Q: What is the target, and where does the binder sit?

A: It is an HPr family phosphocarrier protein from Eubacteriales. The binder, a nanobody, is modelled against its N-terminal strand and nearby sheet, a helix, and the C-terminal tail. All structures and binding outcomes here come from computation, not from measurement.

Q: The target sequence is: MLQYNIHLRTVNDFRNYANMIVRFNIAGFVRVRKEEINMYDILEIMSQGPVDSMILNLTKYTPAQIPELEHYMEEANFFNDLNTEDVSNIA

The starting nanobody, numbered sequentially along its chain, is: QVQLVESGGGLVQAGGSLRLSCAASGFTFDVWRMEWYRQAPGKEREGLAFILPGGHGTRYADSVKGRFTISRDNAKNTVYLQMNSLKPEDTAVYYCNVRDYEGYDSAENYWGQGTQVTVSA

Predicted starting complex, target first:
């Protein structure tokens, strides 16, 4: 199982998420705000509103697609940039 | 408990290379993104690179892009930082980091003890 902490903050972020699940042969769930939601339940995921952190859990994937999938997610702006997170409050 | 142990630091001449290692234990290594930071005396801790769980998605700070390469070996629970074309300004203590998302509203960072890299002119 692969896990990714992603953010979905803008309408474009949700569009990139929806495109990801159509493009790649993946299945799993997201965990957000104490809820576990099937990763294909777009309406329920969008109903959470802007999300600063959700955990995407891939329970099924094609290993050969992982390089392209990870590049897609990086380009889709799902991750905070380096030095944009506050590391000083977490010791 | 989460443990991160950096190694591979040392003294090197400008233009030289070093490879740092971070051995991880106490958590499911291959599920989490891993990061490298450094801190020079009198400066704030600077994020250098991250690598996604699959080992393919990476990002670099502009200050090290093209010179440093992050990689991971999930079978060995180890993340690496290959440092090439080293400069005196790369002199710092280097740390690896994992961020625990189970408390993401109050996310937990785990750090190693650090490894000293000193680059002489």

Each mutant is made from and compared with the template, the best design so far. Binder Val31 in CDR1 rests on target Gln3, and binder Pro53 in CDR2 on target Tyr4. What about valine 31 to tyrosine with proline 53 to lysine?

A: The mutant ranks far worse, with no reliable binding pose. Either larger side chain might crowd the target strand.

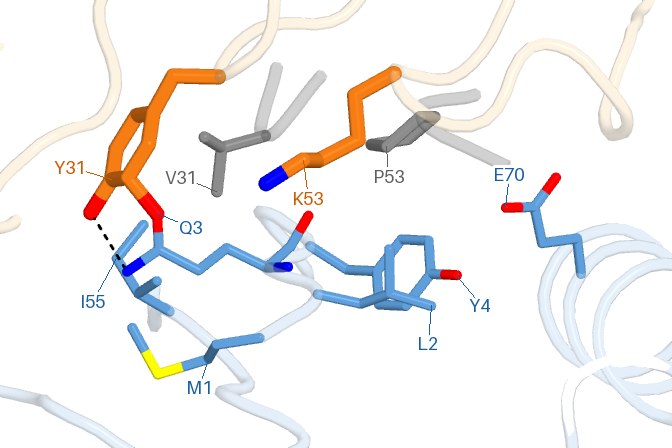
Valine 31 to tyrosine and proline 53 to lysine near target Gln3 and Tyr4, with old side chains gray, new ones orange and target residues blue. Each close-up shows one of several predicted models, with close polar atoms joined by dashes; the text counts only contacts that most of the models share.

Q: And leucine 48 to tryptophan with glutamate 108 to tryptophan? Framework Leu48 grazes target Leu82, while CDR3's Glu108 has no lasting contact.

A: These mutations are computed to be unfavorable. Trp48 still only grazes Leu82 and Trp108 finds no partner, so the bulk apparently adds little.

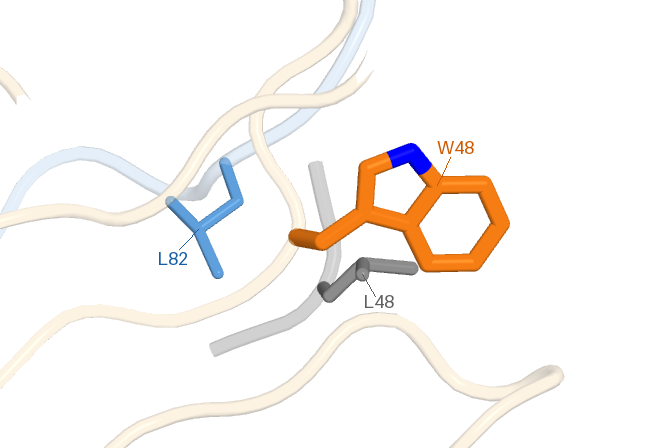
Leucine 48 to tryptophan beside target Leu82.

Q: How about valine 31 to proline, against target Gln3, with glycine 55 to alanine, where CDR2 brushes target Glu70?

A: That is predicted to impair binding severely, and the nanobody cannot be placed confidently. Proline removes a backbone hydrogen bond donor and alanine restricts backbone angles, so either loop could suffer.

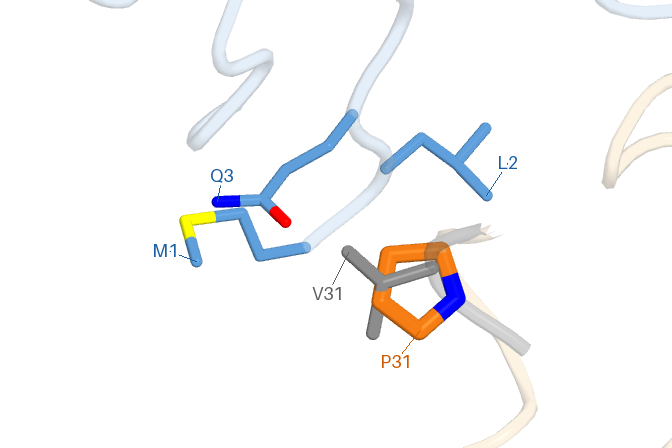
Valine 31 to proline, overlaid on the template's pose near target Met1, Leu2 and Gln3.

Q: CDR3's Ala107 has no consistent partner. What does alanine 107 to threonine do?

A: It ranks about the same, so the template stays. The threonine finds no partner either. Binder His56 stops packing against target Glu70, which suggests that this packing is dispensable.

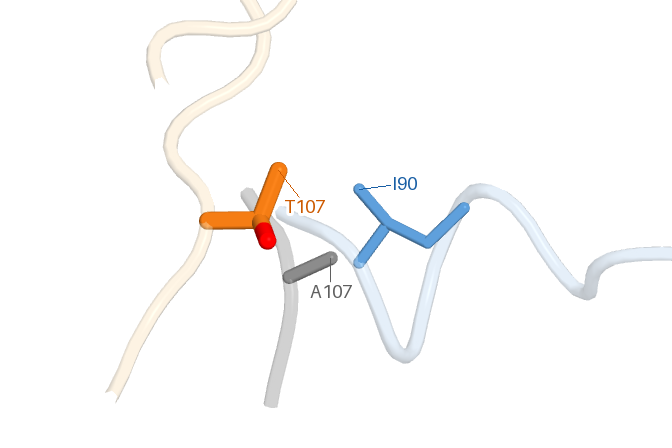
Alanine 107 to threonine, with target Ile90.

Q: What about valine 31 to leucine, on target Gln3, with leucine 48 to valine, at the edge of target Leu82?

A: The pair is expected to reduce affinity. Leu31 lies against target Met1 instead, Val48 remains marginal, and binder Arg59 loses its salt bridge to target Glu74. The longer leucine may shift how the binder sits.

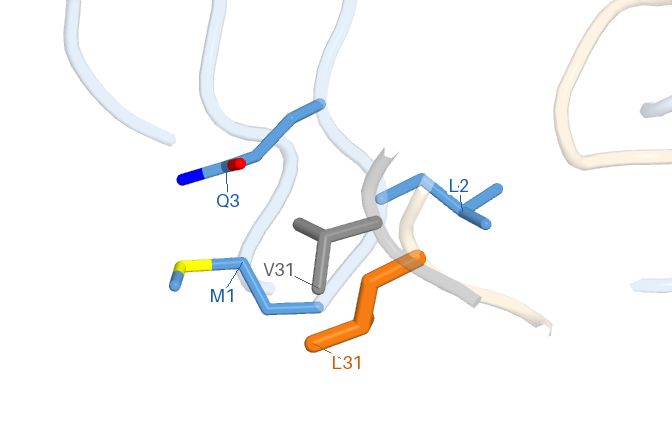
Valine 31 to leucine beside target Met1, Leu2 and Gln3.

Q: Framework Gly47 hydrogen bonds through its backbone to target Asn83, and CDR3's Arg99 packs and forms a salt bridge with target Glu85. What follows from glycine 47 to histidine with arginine 99 to lysine?

A: The result is computed to be strongly unfavorable. Those contacts vanish, Lys99 merely brushes target Asp81, and binder Phe50 and Arg59 release target Leu82 and Asp81. Lysine may lack the reach, or histidine may displace the tail.

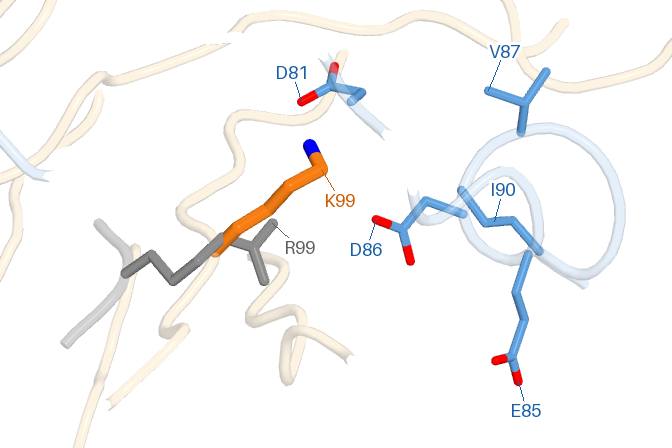
Arginine 99 to lysine near target Asp81 and Glu85.

Q: And proline 53 to glycine, over target Tyr4, with asparagine 109 to arginine, where CDR3 skims target Val87?

A: This mutant ranks worse. Gly53 only grazes target Leu2 and Glu70, while Arg109 gains a salt bridge to target Glu85 and packs against Ile90. The contacts do not readily explain the decline.

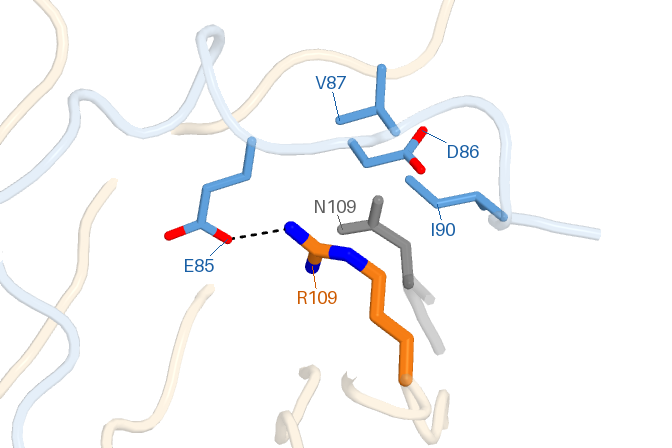
Asparagine 109 to arginine near target Glu85, Val87 and Ile90.

Q: The backbones of binder Gly47 and Gly54 hydrogen bond to target Asn83 and Glu70, respectively. What about glycine 47 to tyrosine with glycine 54 to leucine?

A: They are expected to reduce affinity sharply, and no dependable pose emerges. Where the backbone approaches so closely, a large side chain may not fit.

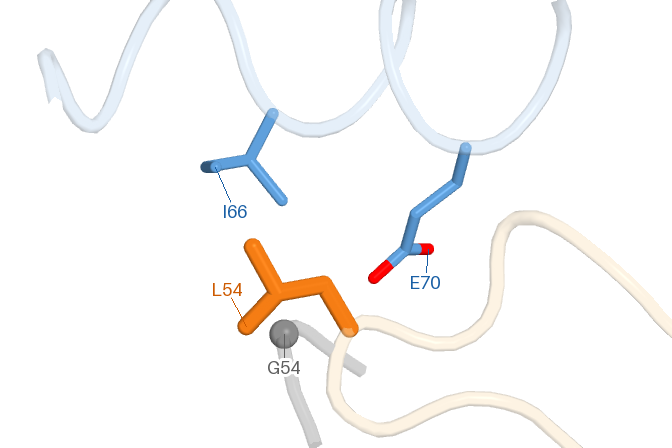
Glycine 54 to leucine near target Ile66 and Glu70.

Q: How does proline 53 to leucine fare with tyrosine 104 to arginine? The proline meets target Tyr4, and the CDR3 tyrosine lightly touches target Val32, Arg33 and Ser53.

A: It ranks far worse. Leu53 spreads across target Leu2, Gln3 and Tyr4, while Arg104 holds nothing. More packing evidently guarantees no gain, though either mutation could be responsible.

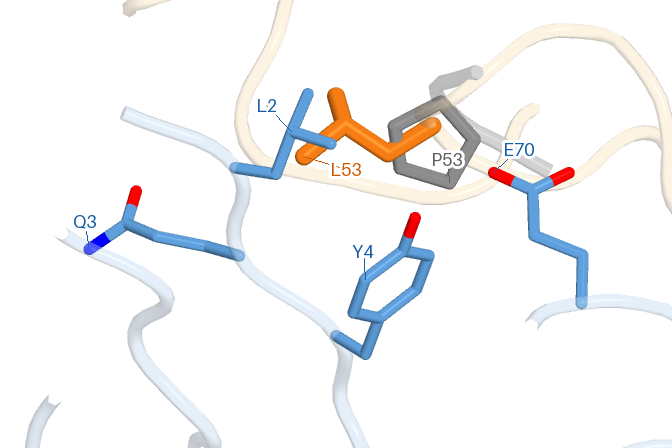
Proline 53 to leucine beside target Leu2, Gln3 and Tyr4.

Q: And glycine 47 to arginine, by target Asn83, with leucine 52 to phenylalanine, where CDR2 rests on target Glu70 and Phe79?

A: Binding is predicted to be greatly impaired, and the pose becomes uncertain. Every Gly47 replacement so far fares badly, suggesting little room there, but each comes with a second mutation.

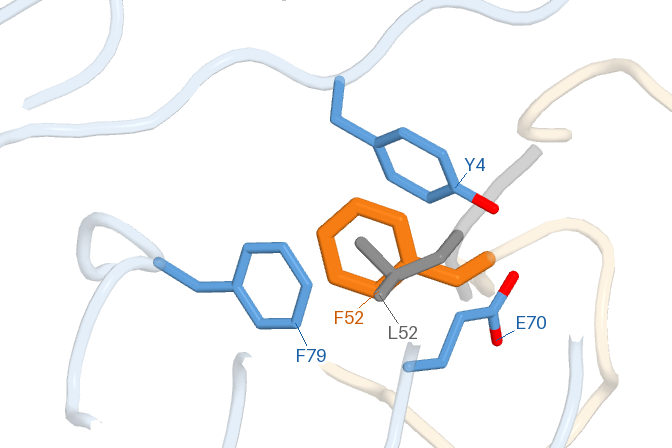
Leucine 52 to phenylalanine among target Tyr4, Glu70 and Phe79.

Q: What if proline 53 to glycine, at target Tyr4, comes with glycine 103 to serine, a CDR3 position without a regular contact?

A: That ranks better and becomes the template. Gly53 again grazes target Leu2 and Glu70, and Ser103 has no stable partner, so loop shape may be the cause. Since Gly53 also appears in a poorer mutant, the accompanying mutation seems to matter.

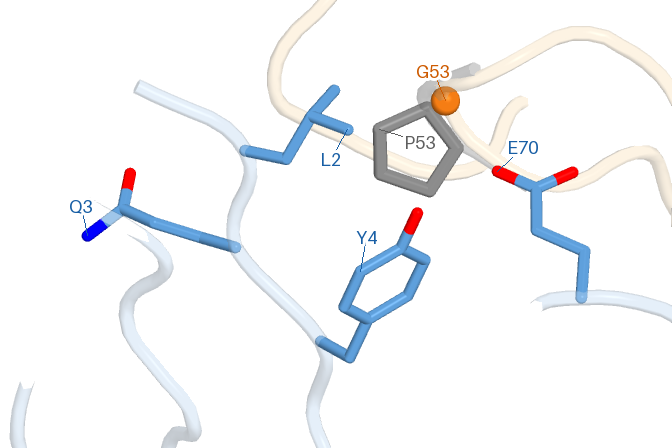
Proline 53 to glycine near target Leu2, Tyr4 and Glu70.

Q: In this template, CDR1's Phe29 has no lasting contact and binder Glu108 brushes target Asn89. What about phenylalanine 29 to tyrosine with glutamate 108 to valine?

A: The pair is computed to be favorable, and both carry forward. Tyr29 just reaches target Met1, Val108 packs against target Ala91, and binder Asn109 gains backbone hydrogen bonds to target Asn89 and Ala91. Valine favors an extended backbone and removes a negative charge near an acidic tail, which may encourage strand-like pairing, though its contribution is not isolated.

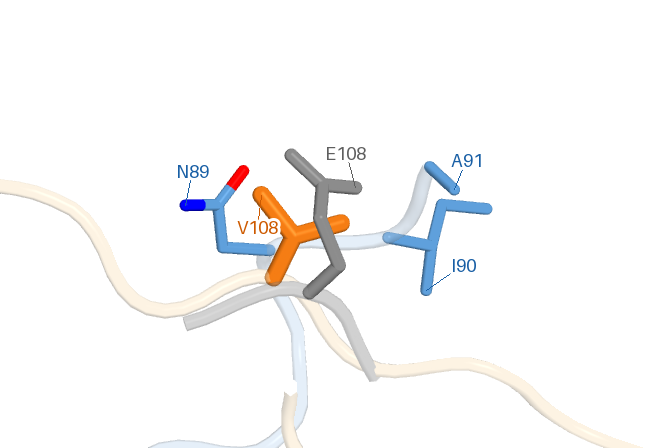
Glutamate 108 to valine beside target Asn89, Ile90 and Ala91.

Q: CDR3's Glu102 hydrogen bonds through its backbone to target Arg31. What does glutamate 102 to arginine do?

A: It is expected to enhance affinity, and it joins the template. Arg102 hardly touches Arg31, and binder Tyr37 leaves target Val87, so contacts do not explain the gain. The charge reversal may suit a target that is acidic overall.

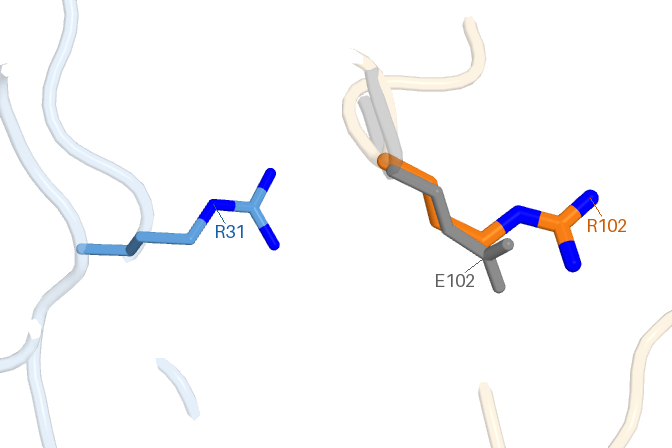
Glutamate 102 to arginine beside target Arg31.

Q: And leucine 48 to valine, near target Leu82, with tyrosine 101 to leucine? That CDR3 tyrosine lies against target Asn5 and Ile55, hydrogen bonding to Asn5 and, through its backbone, to Arg31.

A: The mutant ranks worse. Val48 still skims Leu82, and Leu101 keeps the packing but loses both hydrogen bonds. That loss is a plausible cause, although Val48 also appears in an earlier unfavorable pair.

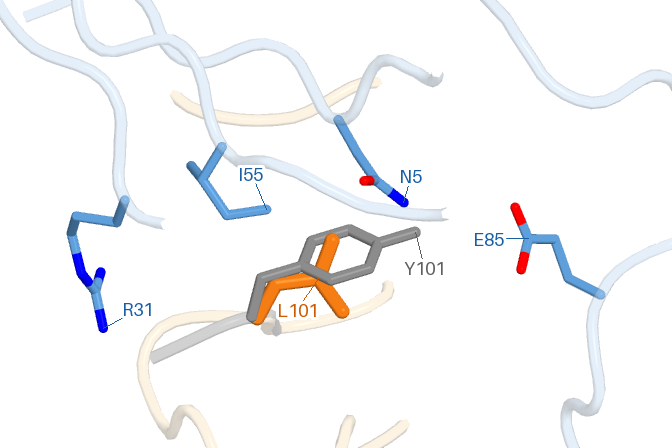
Tyrosine 101 to leucine among target Asn5, Arg31 and Ile55.

Q: Binder Asp30 now rests on target Gln3, while binder Val31 meets target Leu2 and pairs its backbone with Met1 and Gln3. What about aspartate 30 to arginine with valine 31 to threonine?

A: These are predicted to impair binding markedly. Both positions disengage, and binder Tyr29 loses its backbone bond to Met1. CDR1's pairing with the target strand appears sensitive to its side chains.

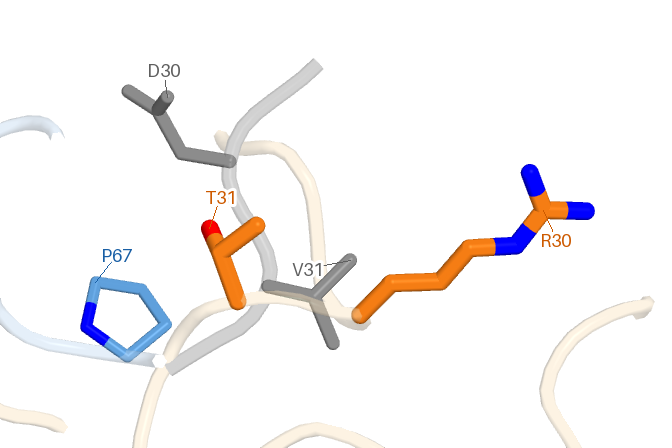
Aspartate 30 to arginine and valine 31 to threonine, with target Pro67 and the template overlaid on the mutant's pose.

Q: How about arginine 99 to histidine, at the salt bridge with target Glu85, plus alanine 107 to valine, whose backbone now bonds to target Asn89?

A: The combination is computed to be unfavorable. His99 scarcely reaches Glu85, Val107 only brushes target Asn5 and Ser88, and binder Tyr101 loses its hydrogen bond to Asn5. Shorter and mostly neutral, histidine is probably a poor substitute for arginine.

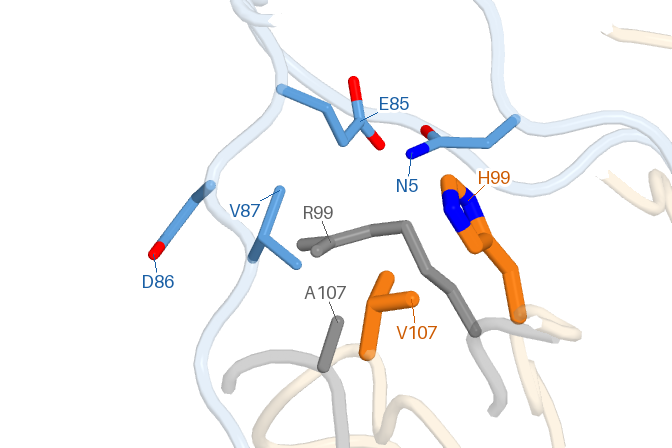
Arginine 99 to histidine and alanine 107 to valine near target Asn5 and Glu85.

Q: CDR3's Ser106 hydrogen bonds to target Asn89. What about serine 106 to arginine?

A: Predicted affinity is essentially unchanged, so serine stays. Arginine keeps the bond and adds packing against Asn89, perhaps offset by the cost of ordering a flexible side chain.

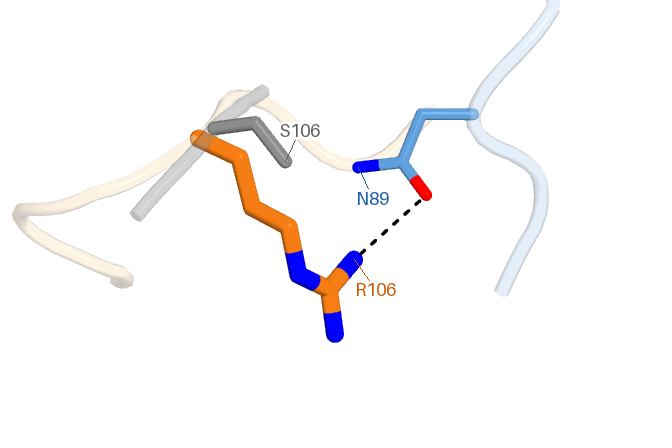
Serine 106 to arginine beside target Asn89.

Q: And valine 31 to serine, on target Leu2, with phenylalanine 50 to histidine, where CDR2 covers target Glu74 and Leu82?

A: This is expected to reduce affinity. Ser31 hydrogen bonds to target Met1 and Gln3 but gives up Leu2, and neighboring CDR1 contacts lapse. His50 keeps its packing, reaches target Phe79 and hydrogen bonds to Glu74. Those gains may not repay the looser CDR1.

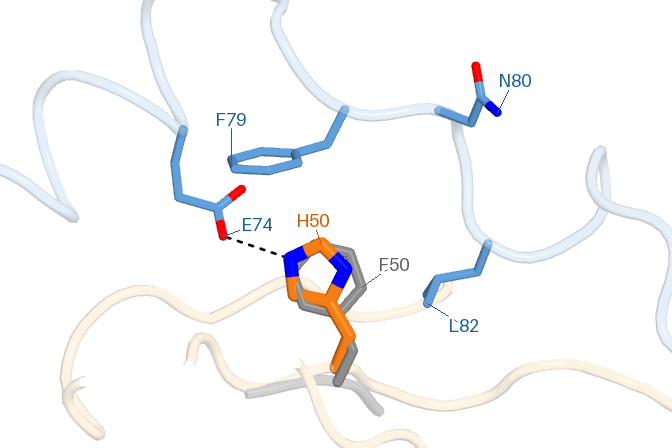
Phenylalanine 50 to histidine among target Glu74, Phe79 and Leu82.

Q: What about aspartate 30 to leucine, against target Gln3, with glycine 55 to arginine, whose backbone now bonds to target Glu70?

A: It ranks far worse and has no trustworthy pose. The CDR2 turn may need glycine, or CDR1 may need aspartate; this pair cannot separate the two.

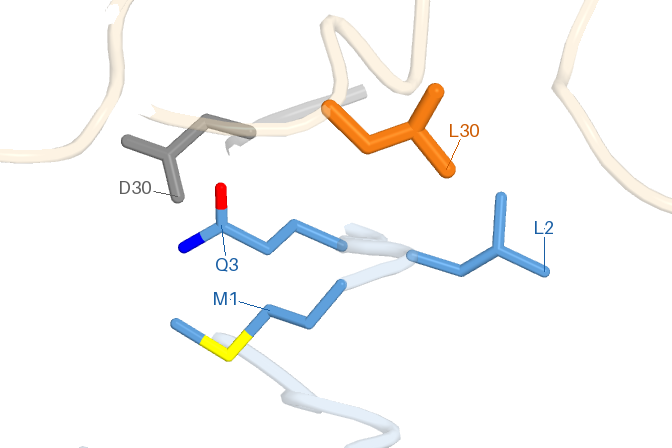
Aspartate 30 to leucine, overlaid on the template's pose near target Met1, Leu2 and Gln3.

Q: Which design is best overall?

A: It combines phenylalanine 29 to tyrosine, proline 53 to glycine, glutamate 102 to arginine, glycine 103 to serine and glutamate 108 to valine. It ranks far better than the start, with a confidently predicted interface.

Its sequence is: QVQLVESGGGLVQAGGSLRLSCAASGFTYDVWRMEWYRQAPGKEREGLAFILGGGHGTRYADSVKGRFTISRDNAKNTVYLQMNSLKPEDTAVYYCNVRDYRSYDSAVNYWGQGTQVTVSA

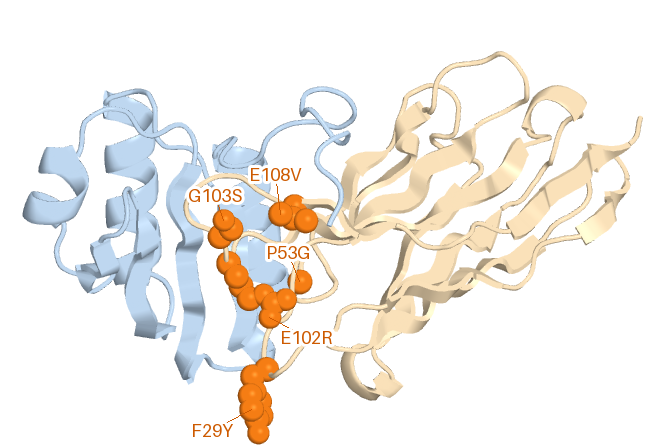
The final complex, with the target pale blue, the binder pale orange and the mutated side chains as orange spheres.

Q: What does this target want from a binder?

A: The predictions favor backbone pairing at both ends of the target: binder Tyr29 and Val31 along its first strand, and binder Asn109 along its tail. Compact, nonpolar valine appears to suit positions 31 and 108. At the helix, they favor a glycine-rich CDR2 turn offering its backbone to target Glu70, with hydrophobic binder Phe50 and Leu52 covering target Leu82 and Phe79.

Arginines suit the acidic patches: binder Arg59 meets target Glu74 and Asp81, and binder Arg99 meets target Glu85. Arginine also outranks glutamate at binder position 102, while binder Tyr101 supplies both packing and a hydrogen bond at target Asn5.

The predictions argue against replacing binder Val31, Asp30 or Arg99, enlarging glycines 47, 54 and 55, or putting a long side chain at 53, although all these cautions rest on paired mutations.